The target is the HitA protein: MTDCIFCKIVSKDIPASIVYEDDDMVCFKDINPSAPVHLLLIPKTHFDSLAHAKPEHEALLGKMMMKVPQIAADNGLANGFKTQINTGKGGGQEVFHLHIHILGRPA

The starting antibody Fv, numbered sequentially along each chain: VH: QITLKESGPTLVKPTQTLTLTCTFSGFPLNKWHVSLSWIRQPPGKALEWLASILALDVKFYNPSLKSRLTVTKDTSKNQVVLTMTNMDPVDTATYYCARIGTGPDIYWGQGTLVTVSS VL: DIQMTQSPSSLSTSVGDRVTITCRASQDISDRLAWYQQKPGKAPKLLIYDATSLKSGVASRFSGSGSGTDFTFTISSLQPEDVATYFCQQKSVIKLTFGQGTKLEIK

Predicted structure:
Amino acid sequence: MTDCIFCKIVSKDIPASIVYEDDDMVCFKDINPSAPVHLLLIPKTHFDSLAHAKPEHEALLGKMMMKVPQIAADNGLANGFKTQINTGKGGGQEVFHLHIHILGRPA
Amino acid sequence: QITLKESGPTLVKPTQTLTLTCTFSGFPLNKWHVSLSWIRQPPGKALEWLASILALDVKFYNPSLKSRLTVTKDTSKNQVVLTMTNMDPVDTATYYCARIGTGPDIYWGQGTLVTVSS
Amino acid sequence: DIQMTQSPSSLSTSVGDRVTITCRASQDISDRLAWYQQKPGKAPKLLIYDATSLKSGVASRFSGSGSGTDFTFTISSLQPEDVATYFCQQKSVIKLTFGQGTKLEIK
Repeated sequence: MTDCIFCKIVSKDIPASIVYEDDDMVCFKDINPSAPVHLLLIPKTHFDSLAHAKPEHEALLGKMMMKVPQIAADNGLANGFKTQINTGKGGGQEVFHLHIHILGRPA
Repeated sequence: QITLKESGPTLVKPTQTLTLTCTFSGFPLNKWHVSLSWIRQPPGKALEWLASILALDVKFYNPSLKSRLTVTKDTSKNQVVLTMTNMDPVDTATYYCARIGTGPDIYWGQGTLVTVSS
Repeated sequence: DIQMTQSPSSLSTSVGDRVTITCRASQDISDRLAWYQQKPGKAPKLLIYDATSLKSGVASRFSGSGSGTDFTFTISSLQPEDVATYFCQQKSVIKLTFGQGTKLEIK
């Protein structure tokens, strides 16, 4: 919790370019983008990865996935976007706080 | 190839301010999971973390020393600078800068011995 | 803050013996622990990362185990060149905590 850089973004202890926030989640721009639009959507509740999700996270994950199209559209990706979750070191995860990548090129 | 090198004075008088520079190459400091950290080791003693700097000028300090420490970054020179105020003989140590990342992504400079004495 | 308690503080044993050094974290740190070897006048050398993973180029007699709070470093068969001080480190981009070190000597 205290050792998580993304938890520090949630608490506003460090800055990020926030594009969406509600009581359950925050979305911000990746600082080293791999696409013209590269956003990270994270839960405010910390768990390391999708593989660490518990039954109590089911409703939260559903809310997050349902929010992705709105966030993408509001950031220029109404014509399509990639949604990616890297899970664990073998899946290329480098920050161990669950995050959904939203990537694309505006029309 | 990743390199880090510490530079600065080797002798400092009590009460003076120490300024050390870490010159690094082979990596940008632009990822949330990577830091450049300052760590010291008094002769014959354990390593002690001092401060870290990350992307976006995000900084963390050892709470016991926070009032004495400042870390800054000069992106034009690939340098990170540590300033430590009010030096005392107990601050005599080898000072290291290190790149700390995920997995095996850990690199140390050679270190520089700083002696604090009259 | 996370405290790292390393034991023993020193160890004297014979060539060919099995060496065991332990570190305990005051809080669950998952697998975010590294083991270092340090010889006099030199910077620490990384041996084990992520608690159990051997760094490329490091001899296979070195190993690490554990997760959460209890971690063990092992040299399966002590060699003369292994005389050094060994440290554990809680690995984080936010804060770093080091064990006190174990001085390893040959009888």

All structures and outcomes here come from comparing computed predictions, and none is measured.

Is predicted binding worse or better with heavy-chain Leu56 to Asp, heavy-chain Thr102 to Val and light-chain Lys95 to Asn? In the starting antibody, Leu56 rests against target Ile31, while Thr102 and Lys95 graze target Glu94 and Asp3, respectively.

Far worse, so the starting antibody remains the template, the best design so far. The variant cannot be placed reliably on the target. A charge beside nonpolar Ile31 may be costly, but any of the substitutions could be responsible.

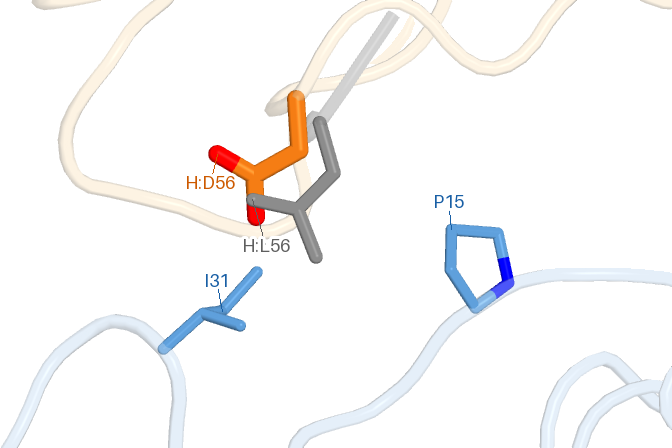
Heavy-chain Leu56 to Asp is overlaid on the template's pose near target Pro15 and Ile31, with the old side chain gray, the new one orange and target residues blue. Throughout, dashed lines are the polar contacts of just the one model drawn; the discussion ignores those that don't recur across predictions.

Suppose heavy-chain His33 to Tyr and light-chain Lys95 to Pro are present, replacing residues that lie against target Glu94 and brush target Asp3, respectively. Is the antibody expected to become a poorer binder?

Yes, a much poorer one, with no dependable pose, and the template stays. Proline may distort the third light-chain loop, though this pair alone cannot assign blame.

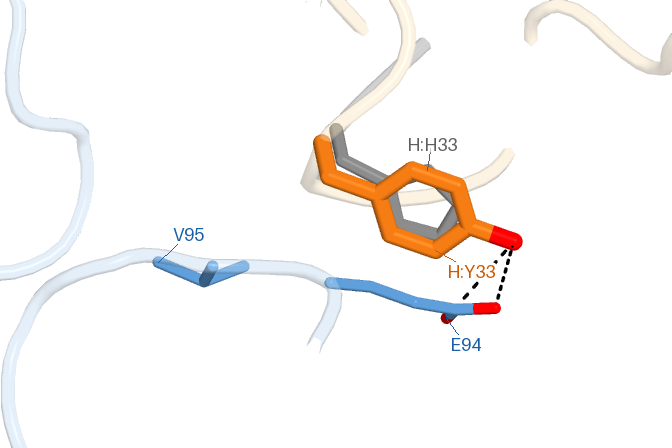
Heavy-chain His33 to Tyr is shown with target Glu94 and Val95.

Should heavy-chain His33 to Tyr alone, at the contact with target Glu94, be considered a predicted downgrade?

No, essentially a lateral move, and it is not kept. The larger ring still meets Glu94 and also reaches target Val95. Since tyrosine is tolerated, the previous loss probably stems from light-chain Pro95, alone or in combination.

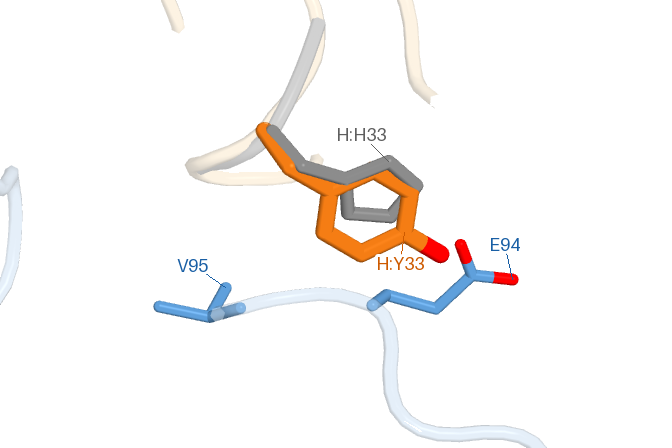
Heavy-chain His33 to Tyr appears beside target Glu94 and Val95.

Is modelled binding worse or better with heavy-chain Pro104 to Glu and light-chain Lys91 to Glu? Each sits in its chain's third loop without consistently touching the target.

Neither; it is about the same, and the template stands. The glutamates also make no lasting contact, which may explain the indifference, although heavy-chain Trp32 loses touch with target Leu40.

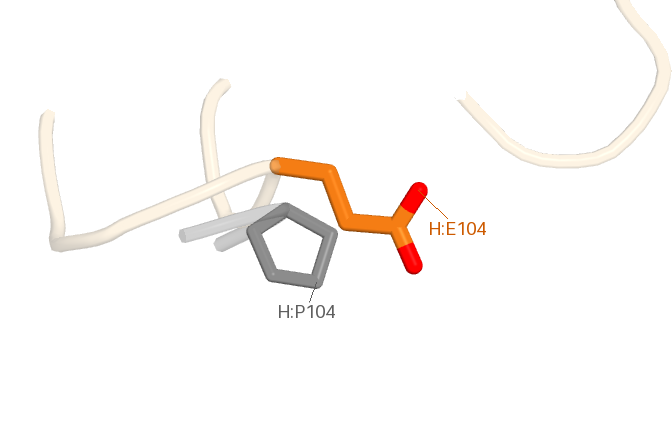
Heavy-chain Pro104 to Glu has no target residue near enough to be drawn.

Suppose heavy-chain Leu56 to Val is present, where the second heavy-chain loop meets target Ile31. Does predicted binding become poorer?

No, far better, and this design becomes the template. Val56 keeps the Ile31 contact, and heavy-chain Val58 reaches target Pro15. Heavy-chain Trp32 trades its packing against target Ile5, Asp30 and Leu40 for a hydrogen bond to Asp30. A shorter side chain that is still nonpolar plausibly lets the neighboring loops settle more comfortably.

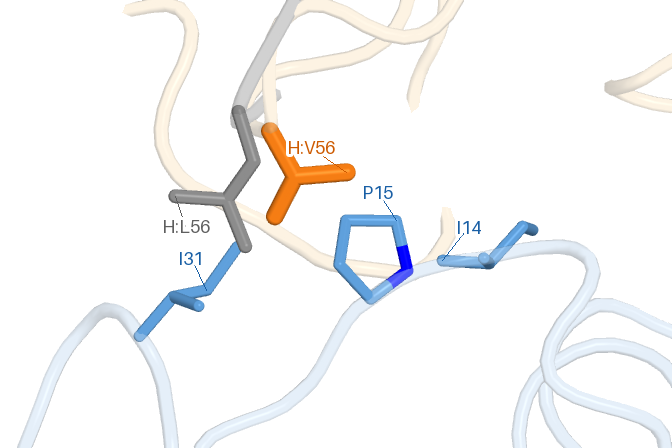
Heavy-chain Leu56 to Val is shown among target Ile14, Pro15 and Ile31.

Is light-chain Lys95 to Ser, at a position that now has no regular target contact, a computed downgrade?

No, it is roughly level and is not adopted. Serine makes no regular contact either, and heavy-chain Thr102 stops packing against target Glu94. The lysine side chain seems to contribute little.

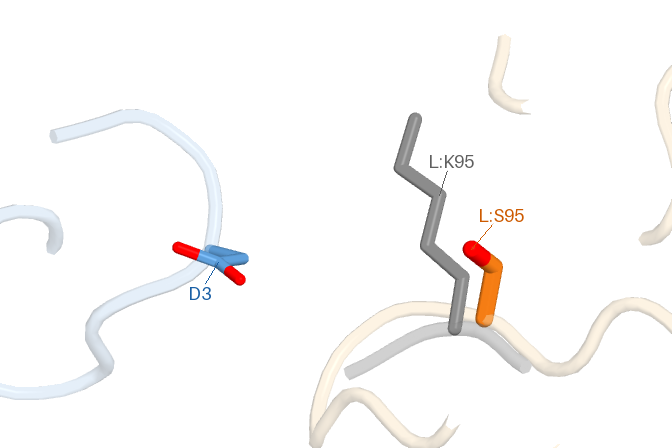
Light-chain Lys95 to Ser is shown with target Asp3.

Is predicted binding worse or better with heavy-chain His33 to Tyr in the Val56 template, where the histidine still leans on target Glu94?

Neither; it is essentially unchanged, and histidine stays. Tyrosine again touches target Glu94 and Val95, and heavy-chain Thr102 gains a hydrogen bond to Glu94. Added contacts evidently need not improve a design.

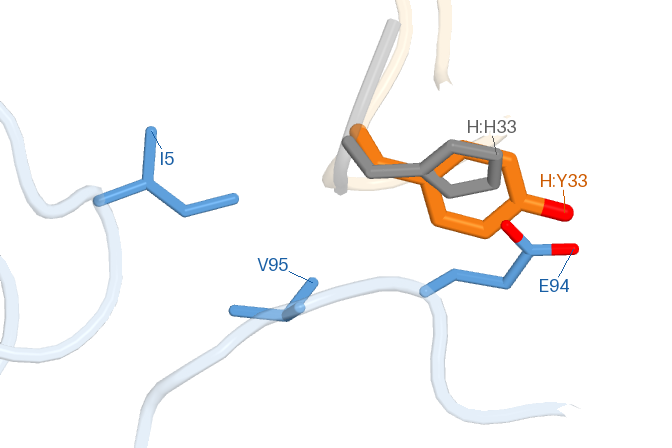
Heavy-chain His33 to Tyr appears with target Ile5, Glu94 and Val95.

Suppose heavy-chain His33 to Asn, heavy-chain Val56 to Ile and light-chain Lys95 to His are combined. His33 touches target Glu94, Val56 touches target Ile31, and Lys95 has no steady partner. Is poorer binding expected?

Yes, and the template is retained. Asn33 hydrogen-bonds to the Glu94 backbone and meets target Val95, Ile56 spans target Ile14 and Ile31, and His95 grazes target Asp3. Heavy-chain Lys31 gains a salt bridge to Glu94, but heavy-chain Val58 leaves target Pro15, and light-chain Val93 and Ile94 leave target Ile5. Extra bulk at position 56 may shift the fit, although it is not tested alone.

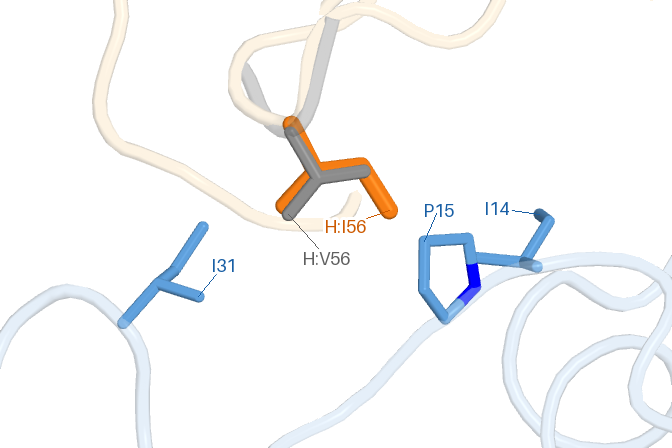
Heavy-chain Val56 to Ile is shown with target Ile14, Pro15 and Ile31.

Should a design with heavy-chain Ile100 to Val, heavy-chain Gly103 to Ser and light-chain Val93 to Leu count as a predicted downgrade? Of these third-loop residues, only Val93 consistently touches the target, at Ile5.

No, an upgrade, and all three enter the template. Leu93 stays against Ile5, while Val100 and Ser103 have no stable contacts. Heavy-chain His33 gains a hydrogen bond to target Glu94 as heavy-chain Trp32 loses its bond to target Asp30. Leucine may fill the nonpolar space better, but the credit cannot be divided.

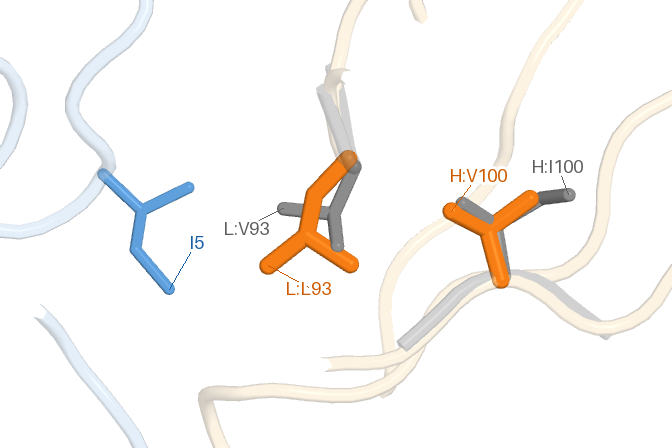
Light-chain Val93 to Leu and heavy-chain Ile100 to Val are shown with target Ile5.

Is computed binding worse or better with heavy-chain Asn30 to Met, Lys31 to Glu and Leu54 to Tyr? Asn30 rests on target Asn32, Lys31 skims target Ile31 and Asn32, and Leu54 skims target Ile5 and Ile14.

Far worse, so none is kept. Met30 preserves the Asn32 contact, but Glu31 lies near target Glu94 and Tyr54 finds no consistent partner. Other binder residues lose contacts with target Ile5, Ile14 and Pro15. Repulsion between the two glutamates is one likely contributor.

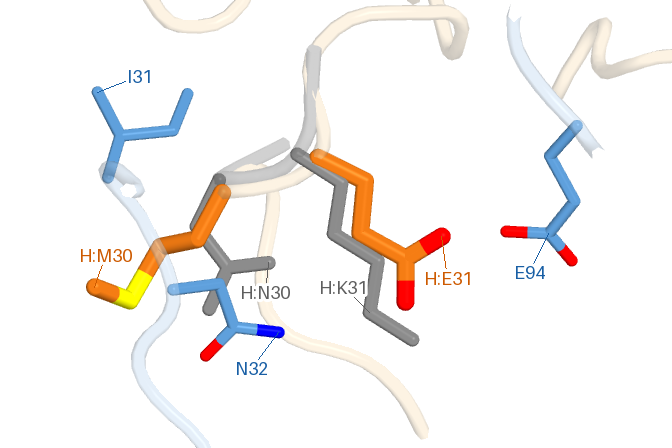
Heavy-chain Lys31 to Glu and Asn30 to Met appear with target Ile31, Asn32 and Glu94.

Suppose heavy-chain Lys31 to Ile accompanies light-chain Ser92 to His. The lysine lightly touches target Ile31 and Asn32, and the serine just reaches target Asp3. Is the antibody predicted to bind more poorly?

Yes, much more poorly, and the template holds. The new isoleucine meets target Asn32, and His92 both presses against and hydrogen-bonds to Asp3. However, heavy-chain Asn30 loses Asn32 and light-chain Ile94 loses Asp3. The newcomers may displace useful neighbors, though the contacts hardly explain so large a drop.

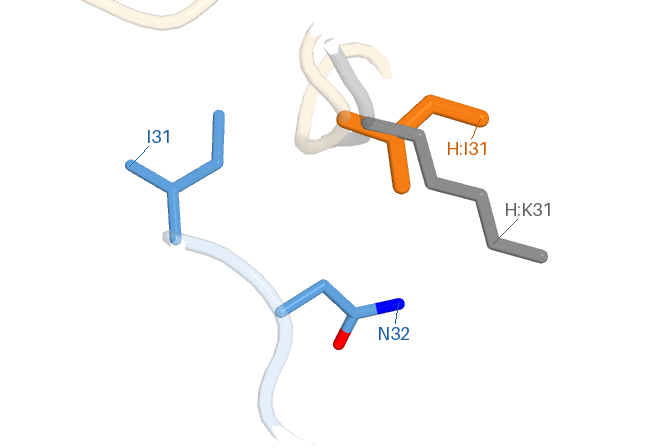
Heavy-chain Lys31 to Ile is shown beside target Ile31 and Asn32.

Do heavy-chain Lys31 to Leu, heavy-chain Trp32 to Gln and light-chain Asp50 to Tyr amount to a modelled downgrade? Lys31 brushes target Ile31 and Asn32, Trp32 nestles among target Phe6, Ile9, Phe28 and Ile31, and Asp50 forms a salt bridge with target Lys89.

Yes, a severe one, and the design is dropped. No reliable complex emerges. Removing both a large nonpolar anchor and a charge pair is a plausible cause, but their separate costs are unknown.

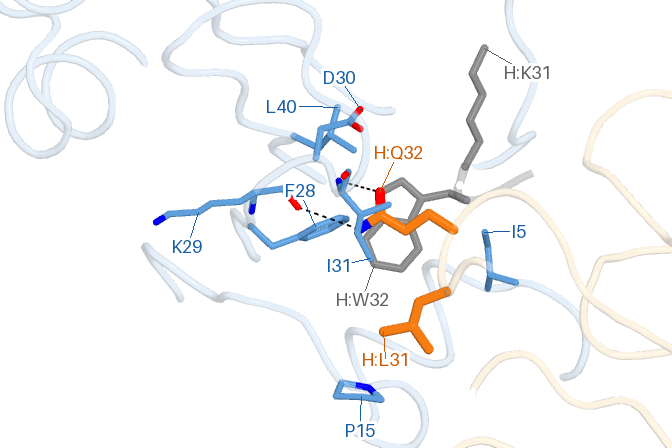
Heavy-chain Trp32 to Gln and Lys31 to Leu appear with target residues including Phe28, Asp30 and Ile31.

Is predicted binding worse or better with heavy-chain Val58 to Ala and light-chain Lys95 to Ser? Val58 lies against target Ile14 and Pro15, while Lys95 lacks a steady contact.

Better, and both join the template. Ala58 keeps Ile14, heavy-chain Leu54 settles onto Ile14, and heavy-chain Val56 takes over Pro15. Ser95 only grazes target Asp3. Because Ser95 alone is neutral in an earlier template, alanine is the likelier contributor, perhaps by letting its loop sit closer.

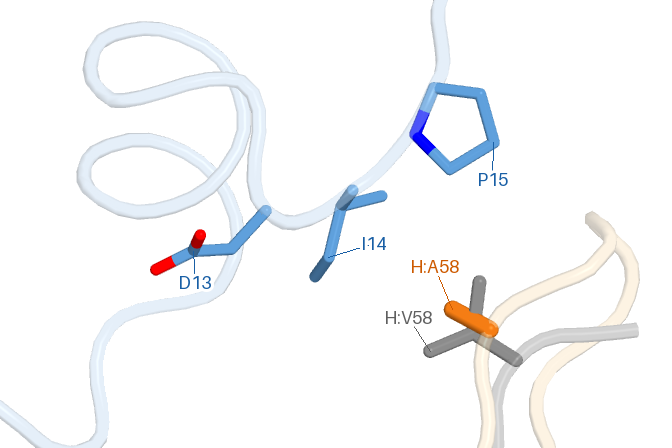
Heavy-chain Val58 to Ala is shown with target Asp13, Ile14 and Pro15.

Suppose heavy-chain Val34 to Ile and light-chain Lys91 to Glu replace two residues with no regular target contact. Is poorer binding expected?

No, better binding, and both are carried forward. Ile34 still has no steady partner, and Glu91 merely brushes target Asp3. Elsewhere, heavy-chain Thr102 reaches target Phe96, and heavy-chain Ser103 forms hydrogen bonds with target Lys89. The benefit may come indirectly from repositioning the third heavy-chain loop, and neither substitution can claim it alone.

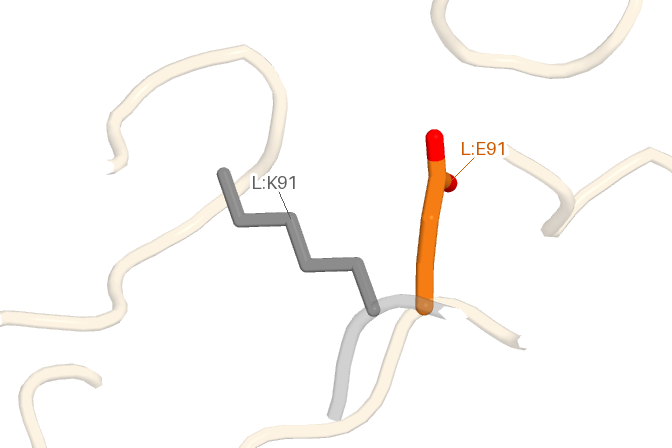
Light-chain Lys91 to Glu is shown with no target residue close enough to draw.

Should heavy-chain Trp32 to Gln, Thr102 to Asp and Ser103 to Gln be considered a predicted downgrade? Trp32 contacts target Phe6, Ile9, Phe28 and Ile31. Thr102 hydrogen-bonds to the backbone of target Glu94 and touches target Phe96, while Ser103 hydrogen-bonds to target Lys89.

Yes, a large one, and the template is unchanged. Gln32 retains only Ile31, Asp102 puts a negative charge against Glu94, and Gln103 loses hold of Lys89. Lost nonpolar packing, repulsion and broken hydrogen bonds may all contribute.

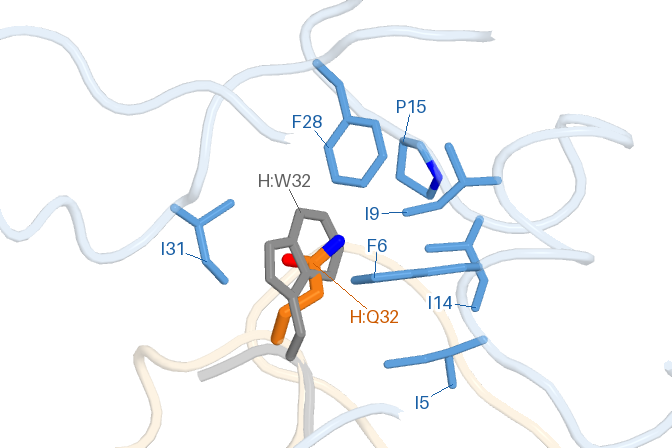
Heavy-chain Trp32 to Gln appears with target residues including Phe6, Ile9, Phe28 and Ile31.

The best design overall carries heavy-chain Ile34, Val56, Ala58, Val100 and Ser103 with light-chain Glu91, Leu93 and Ser95, and is predicted to bind far better than the starting antibody: VH: QITLKESGPTLVKPTQTLTLTCTFSGFPLNKWHISLSWIRQPPGKALEWLASILAVDAKFYNPSLKSRLTVTKDTSKNQVVLTMTNMDPVDTATYYCARVGTSPDIYWGQGTLVTVSS VL: DIQMTQSPSSLSTSVGDRVTITCRASQDISDRLAWYQQKPGKAPKLLIYDATSLKSGVASRFSGSGSGTDFTFTISSLQPEDVATYFCQQESLISLTFGQGTKLEIK

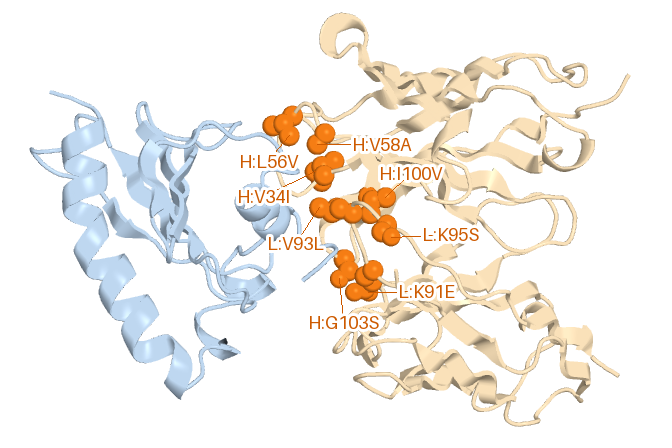
The whole final complex shows the target in pale blue and the binder in pale orange, with side chains that differ from the start as orange spheres.

The predictions favor a large aromatic side chain at heavy-chain position 32, where tryptophan meets target Phe6, Ile9, Phe28 and Ile31. Nearby, they favor compact nonpolar residues, heavy-chain Val56 and probably Ala58, against target Ile14, Pro15 and Ile31. Val56 is the only gain shown by a lone substitution. Heavy-chain Leu54 and Phe60 and light-chain Leu93 and Ile94 extend the packing across target Ile5, Lys8 and Ile14.

Around this core, the favored design supplies matching polar partners. Heavy-chain His33 and Thr102 hydrogen-bond to target Glu94, heavy-chain Ser103 to target Lys89, and light-chain Gln90 and Ser92 to target Asp3. Light-chain Asp50 and Arg32 form salt bridges with target Lys89 and Asp48, respectively.

The warnings are less certain, because each comes from combined substitutions. The predictions argue against acidic residues near target Glu94, charge or extra bulk at heavy-chain position 56, proline at light-chain position 95, and giving up heavy-chain Lys31, heavy-chain Trp32 or the partners of target Lys89.